Shaping a nanobody against ClpS2

The site on ClpS2 (ATP-dependent Clp protease adapter protein ClpS 2) poses a problem of mixed chemistry. Its helices and loops display aromatic rings, prolines and aliphatic side chains beside glutamates and a lysine, so a binder must cover a greasy surface without stranding charges away from water. All structures and binding outcomes here come from computational prediction, and none has been measured.

The target sequence is: MSDSPVDLKPKPKVKPKLERPKLYKVMLLNDDYTPREFVTVVLKAVFRMSEDTGRRVMMTAHRFGSAVVVVCERDIAETKAKEATDLGKEAGFPLMFTTEPEE

The starting nanobody is: QVQLVESGGGMVQPGGSLRLSCAASGFTFENYGMSWVRRAPGKGPEWVSTIFSSDGKTSYADSVKGRFTISRDNAKNTLYLQMNSLKPEDTALYYCATFVTIGGEESFHWGQGTQVTVSS

Co-folded model of the target and the binder:
Amino acid sequence: MSDSPVDLKPKPKVKPKLERPKLYKVMLLNDDYTPREFVTVVLKAVFRMSEDTGRRVMMTAHRFGSAVVVVCERDIAETKAKEATDLGKEAGFPLMFTTEPEE
Amino acid sequence: QVQLVESGGGMVQPGGSLRLSCAASGFTFENYGMSWVRRAPGKGPEWVSTIFSSDGKTSYADSVKGRFTISRDNAKNTLYLQMNSLKPEDTALYYCATFVTIGGEESFHWGQGTQVTVSS
Repeated sequence: MSDSPVDLKPKPKVKPKLERPKLYKVMLLNDDYTPREFVTVVLKAVFRMSEDTGRRVMMTAHRFGSAVVVVCERDIAETKAKEATDLGKEAGFPLMFTTEPEE
Repeated sequence: QVQLVESGGGMVQPGGSLRLSCAASGFTFENYGMSWVRRAPGKGPEWVSTIFSSDGKTSYADSVKGRFTISRDNAKNTLYLQMNSLKPEDTALYYCATFVTIGGEESFHWGQGTQVTVSS
């Protein structure tokens, strides 16, 4: 049996077990310029929230500086955050949604 | 420099009408959406209406639907708000707002505002 000492290419490592998708939070950031009702409109339109849920999330951001909007897979979180942020920009507001890992 | 100048405010009785204008300069007006926002004494900014640049769609706060109409004239770089059936609750300082990107830099702009007072 060849010991294959001439096999200088590193063998592929056995791939680790398929990593579960890391979850990401979409965060709504408070600002002093975007009107509260408009924030609620965006939460309903992009994140499919009810009126009541949207107002609660908006008020949380107002009170505490930020609010968790949703926790989901990274690509979805980034897409939704960009979509919501762009909707604010198109309306003329500095509305910001960001993403961050959920621990 | 981006500049937004509101005008057309004044005193009017309930049930009356006013038309606000917002003259814009310093950016390619037709490429950017715009909103009207109002601020009553002691309150934070209240969204009134938005007109989007790409398709000209409009959106309104529930409190003004059916009474207010937002429009724009891209040839004149001017945003308008037609206000009908005015109520005392519409009393506020009205601003136009936009968010622009010039030379890769993003910036948010409001005008100085125009006062609307609705009282008997």

Numbering runs sequentially along each chain, without an antibody scheme. At the start, the binder's framework residues Val37 and Trp47 lie against target Pro35 and Phe93. In CDR2, Phe52 covers target Leu87, Glu90 and Ala91, while CDR3 meets target Tyr33 and the stretch from Lys89 to Pro94. Each variant is made from the running best, initially this design.

The first variant has isoleucine in place of Phe108, which is predicted to impair binding severely. The phenylalanine ring rests against target Tyr33, Gly92, Phe93 and Pro94, whereas the variant cannot be placed reliably on the target. A branched side chain probably fits this surface less well than a flat ring.

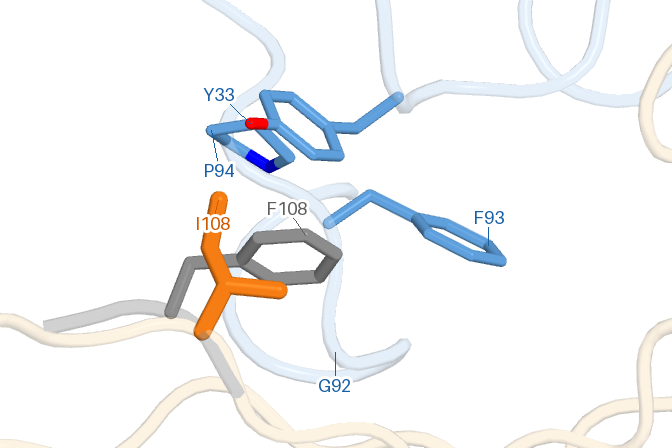
Isoleucine (new, orange) in place of Phe108 (old, gray), with target Tyr33, Gly92, Phe93 and Pro94 in blue. In every panel, a dashed line is a polar contact in that particular model; the text goes by what most predictions agree on, which may be fewer bonds.

With serine in place of Glu106, the predicted effect is strongly negative. The salt bridge to target Lys89 disappears, and serine finds no lasting partner. Binder Ser54 gains a hydrogen bond to target Glu90, but binder Glu46 approaches the like charge of target Glu37. The lost charge pair is the likeliest cause.

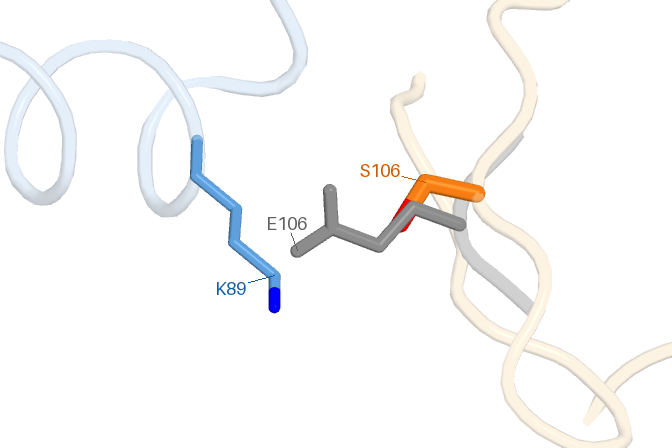
Serine in place of Glu106, beside target Lys89.

Serine in place of Phe99, with aspartate in place of Glu106, is predicted to improve binding, and this becomes the running best. Ser99 still touches target Lys89 and Gly92 but gives up Pro94. The shorter Asp106 keeps the salt bridge and also lies against that lysine. Binder Trp47 gains target Val41, while binder Phe52 loses target Ala91. Neither change can be credited alone.

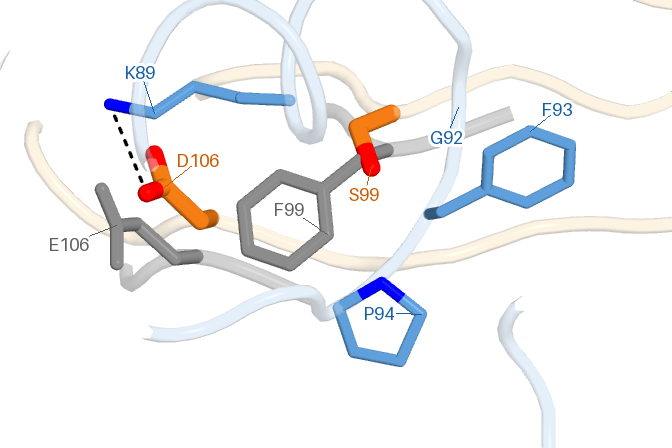
Serine in place of Phe99 and aspartate in place of Glu106, with target Lys89, Gly92, Phe93 and Pro94.

Leucine in place of Thr50, arginine in place of Ala97 and leucine in place of Phe108 are together predicted to be very damaging. Previously, Thr50 met target Ala91, and Ala97 grazed target Ala91 and Gly92. Now no dependable arrangement emerges, perhaps through crowding, loss of the ring, or both.

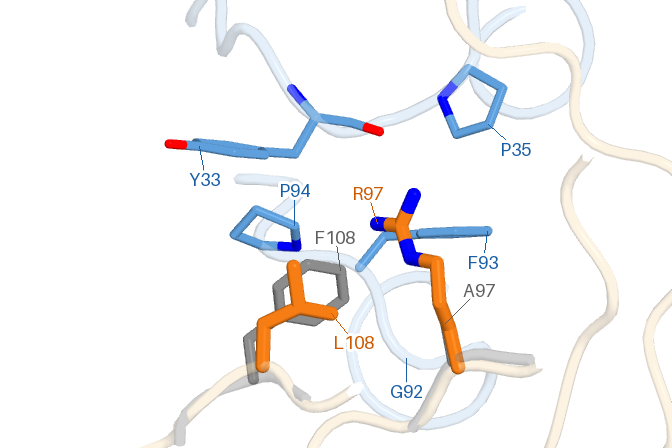
Leucine in place of Phe108 and arginine in place of Ala97, overlaid on the earlier pose near target Tyr33 and Phe93.

Asparagine in place of Gly33, with glutamine in place of Phe108, is predicted to impair binding greatly. Gly33 only brushed target Glu90, whereas Phe108 covered a largely nonpolar patch that an amide should suit poorly. The variant's placement is too uncertain to confirm this.

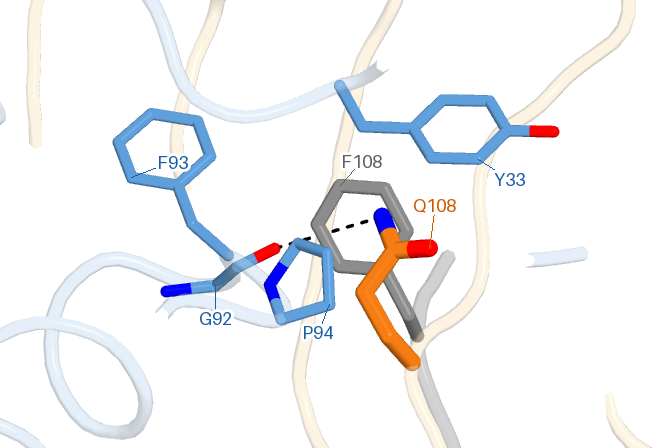
Glutamine in place of Phe108, with target Tyr33, Phe93 and Pro94.

For alanine in place of Gly33 and valine in place of Phe108, the predicted effect is also strongly negative. No trustworthy complex results. Valine may be too short to span target Tyr33 and Pro94, though the added methyl at binder position 33 could also contribute.

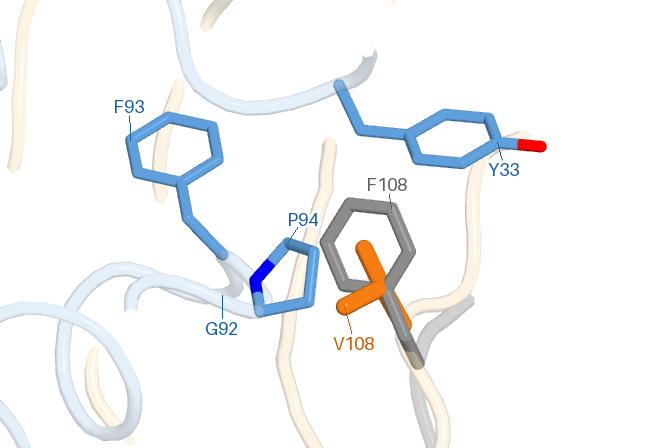
Valine in place of Phe108, overlaid on the earlier pose near target Tyr33, Phe93 and Pro94.

Lysine in place of Phe52 is predicted to impair binding. It stays against target Glu90 but loses Leu87. Binder Trp47 also leaves target Val41, and binder Glu46 nears target Glu37. A positive charge beside a glutamate apparently does not repay the lost hydrophobic contact.

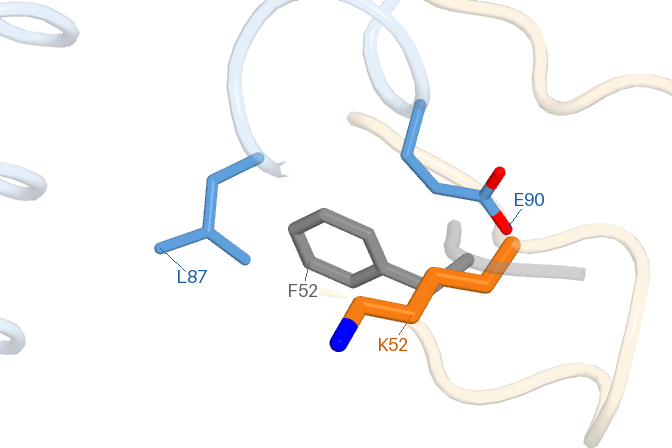
Lysine in place of Phe52, with target Leu87 and Glu90.

Arginine in place of Phe52, with phenylalanine in place of Ser99, is predicted to be highly damaging. Arginine likewise keeps target Glu90 and loses Leu87. Phe99 adds target Phe93 and Pro94, but the binder forfeits its salt bridge to target Lys89, hydrogen bond to Glu37 and contact with Val41. Those losses seem to outweigh the local gain.

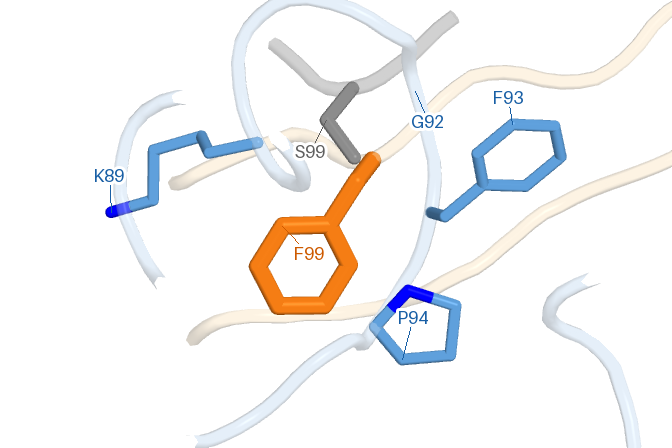
Phenylalanine in place of Ser99, with target Lys89, Phe93 and Pro94.

Valine in place of Met34, tyrosine in place of Thr98 and tryptophan in place of Phe108 have a negative predicted effect. The first two positions remain marginal to the interface. Trp108 retains only target Pro94 from the old ring's partners, and binder Phe52 loses target Leu87. A larger ring need not cover more of the target.

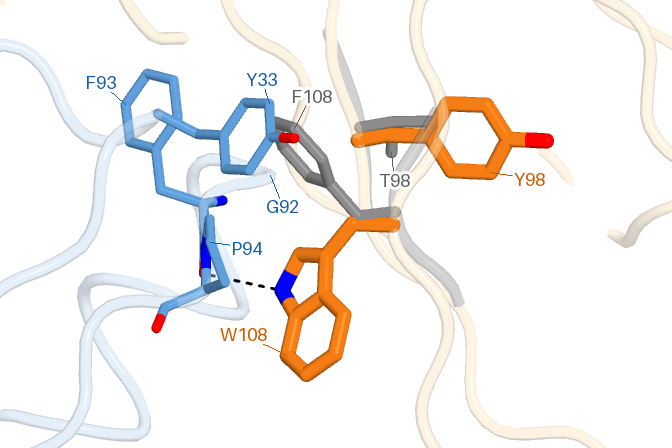
Tryptophan in place of Phe108 and tyrosine in place of Thr98, with target Tyr33, Gly92, Phe93 and Pro94.

Arginine in place of Ser54, with leucine in place of Phe108, is predicted to impair binding sharply. Ser54 scarcely reached target Glu90, and the variant has no reliable position on the target. Suspicion again falls on the missing ring, although arginine is not tested separately.

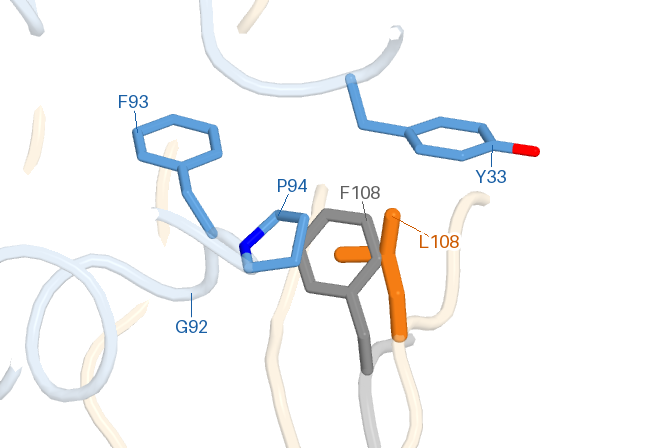
Leucine in place of Phe108, with target Tyr33, Phe93 and Pro94.

Threonine in place of Ala97 is predicted to be advantageous and is carried forward. Where alanine merely skimmed target Ala91 and Gly92, threonine hydrogen-bonds to the Gly92 backbone, and binder Phe52 regains target Ala91. A small hydroxyl-bearing side chain seems to satisfy the backbone without disturbing its neighbours.

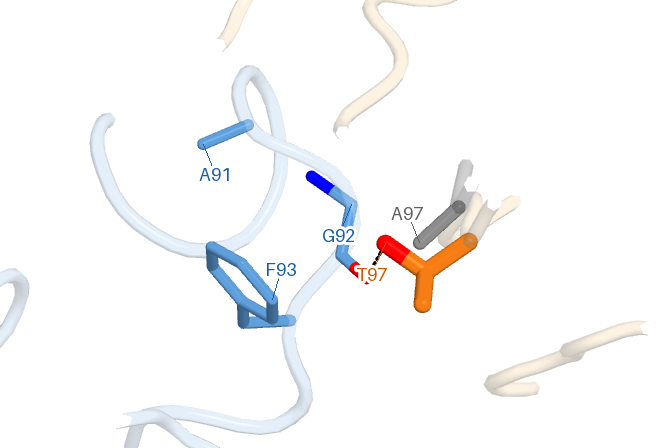
Threonine in place of Ala97, with target Ala91, Gly92 and Phe93.

With valine in place of Thr50 and serine in place of Thr98, the predicted effect is strongly negative. Position 50 still meets target Ala91, and position 98 still grazes target Gly92. Binder Asp106 loses its close packing with target Lys89, but the contacts do not explain so large an effect.

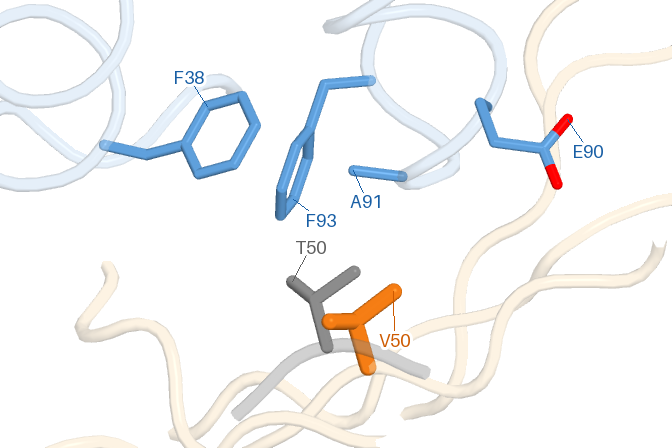
Valine in place of Thr50, with target Phe38, Ala91 and Phe93.

Histidine in place of Thr97 is predicted to be very damaging. It preserves the backbone hydrogen bond and adds contact with target Gly92 and Phe93. However, binder Phe108 loses target Tyr33, binder Phe52 loses target Ala91, and binder Asp62 approaches the like charge of target Glu51. The bulkier side chain may lever the interface out of position.

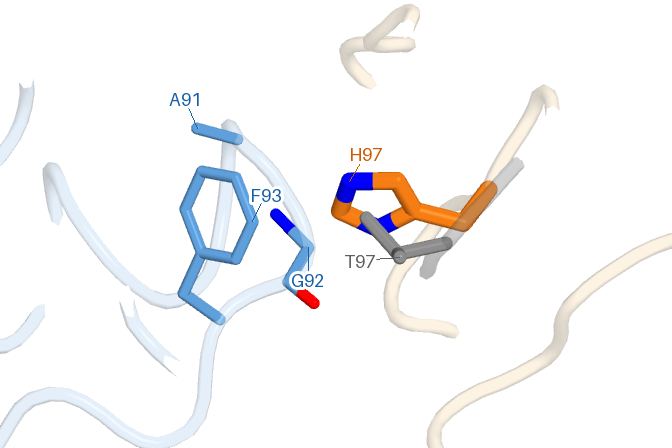
Histidine in place of Thr97, with target Ala91, Gly92 and Phe93.

Tryptophan in place of Met34, valine in place of Thr98 and phenylalanine in place of Ser99 are predicted to improve binding, giving a new running best. Positions 34 and 98 hardly touch the target before or after, while Phe99 adds target Phe93 and Pro94. Binder Phe52 reaches target Phe38, and binder Ser53 and Ser54 hydrogen-bond to target Glu90. In exchange, target Lys89 loses a hydrogen bond from binder Thr101 and packing from binder Asp106, though the salt bridge survives. Phe99 appears in both favorable and unfavorable variants, so its value may depend on the accompanying changes.

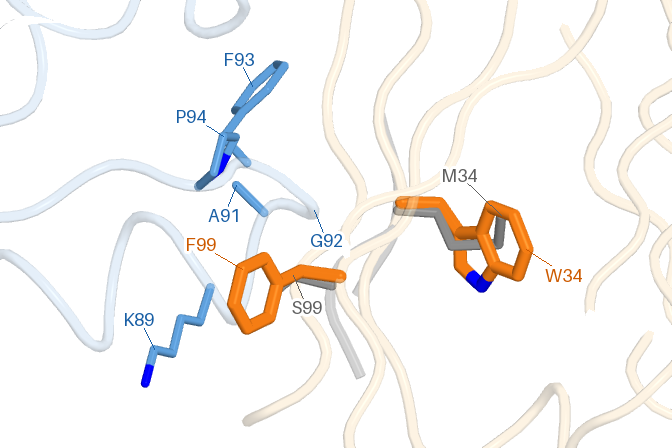
Phenylalanine in place of Ser99 and tryptophan in place of Met34, with target Lys89, Ala91, Phe93 and Pro94.

Isoleucine in place of Gly33, with tyrosine in place of Phe52, is predicted to impair binding severely. Gly33 lay at the edge of target residues 90 to 92, and Phe52 against target Phe38, Leu87, Glu90 and Ala91. Added bulk or a buried hydroxyl could be responsible, but the modelled complex is too uncertain to tell.

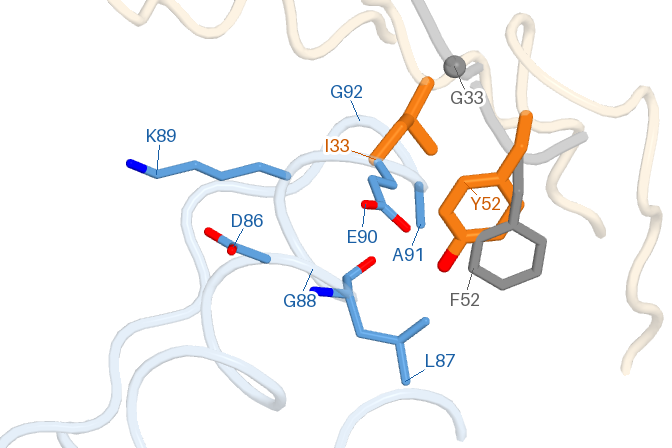
Tyrosine in place of Phe52 and isoleucine in place of Gly33, overlaid on the earlier pose along target Asp86 to Gly92.

For isoleucine in place of Phe52 and asparagine in place of Val98, the predicted effect is heavily negative. The binder finds no convincing placement. Since Val98 only brushed target Gly92, losing the ring against target Phe38 and Leu87 is a plausible cause, though asparagine might also unsettle CDR3.

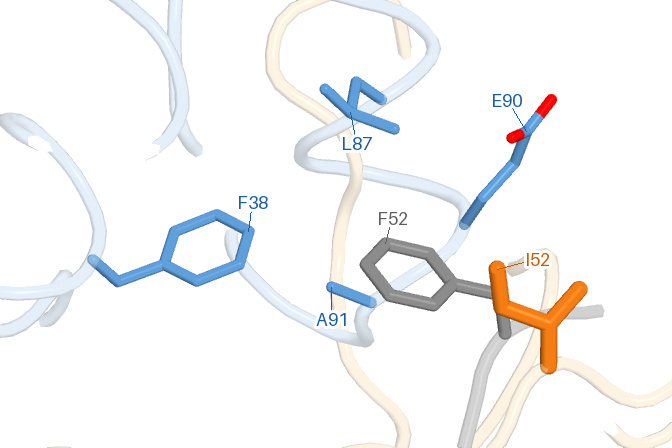
Isoleucine in place of Phe52, overlaid on the earlier pose near target Phe38 and Leu87.

Tyrosine in place of Trp34, tryptophan in place of Phe52 and glutamine in place of Phe108 are predicted to be highly damaging. Position 34 stays peripheral and Trp52 keeps the old ring's partners, but binder Ser53 loses its backbone bond to target Glu90. Gln108 hydrogen-bonds to the backbone of target Gly92 and touches Pro94, yet abandons Tyr33 and Phe93, probably a poor trade.

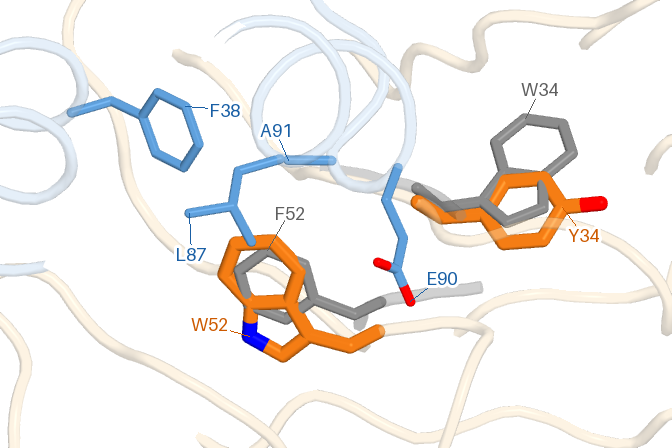
Tryptophan in place of Phe52 and tyrosine in place of Trp34, with target Phe38, Leu87, Glu90 and Ala91.

The best design overall differs from the start by Trp34, Thr97, Val98 and Asp106, with position 99 back at phenylalanine. Its interface is modelled with confidence, and its predicted binding is far better than that of the start.

Its sequence is: QVQLVESGGGMVQPGGSLRLSCAASGFTFENYGWSWVRRAPGKGPEWVSTIFSSDGKTSYADSVKGRFTISRDNAKNTLYLQMNSLKPEDTALYYCTVFVTIGGEDSFHWGQGTQVTVSS

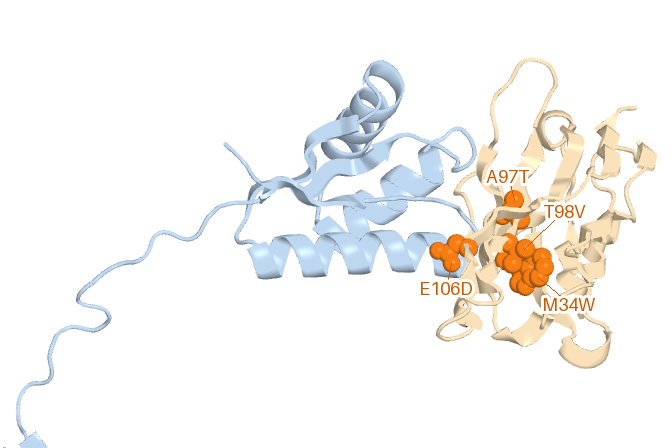
The final complex, with the target pale blue, the binder pale orange and side chains that differ from the start as orange spheres.

The predictions favor an aromatic core. Binder Phe108 spans target Tyr33 and Gly92 to Pro94, with binder Phe99 alongside, and binder Phe52 covers target Phe38, Leu87 and Ala91. The binder's Ser35, Val37, Trp47 and Trp110 extend this surface, although no variant tests them. Around the core, the predictions favor an acidic side chain at 106 for target Lys89, a small hydrogen-bonding one at 97 for the target's Gly92 backbone, and serines at 53 and 54 beside target Glu90. They argue against replacing phenylalanine at 108 or 52, removing the charge at 106, or putting bulk at 97. Binder Gly33 and Thr50 also look best left alone, though that evidence comes only from combined changes.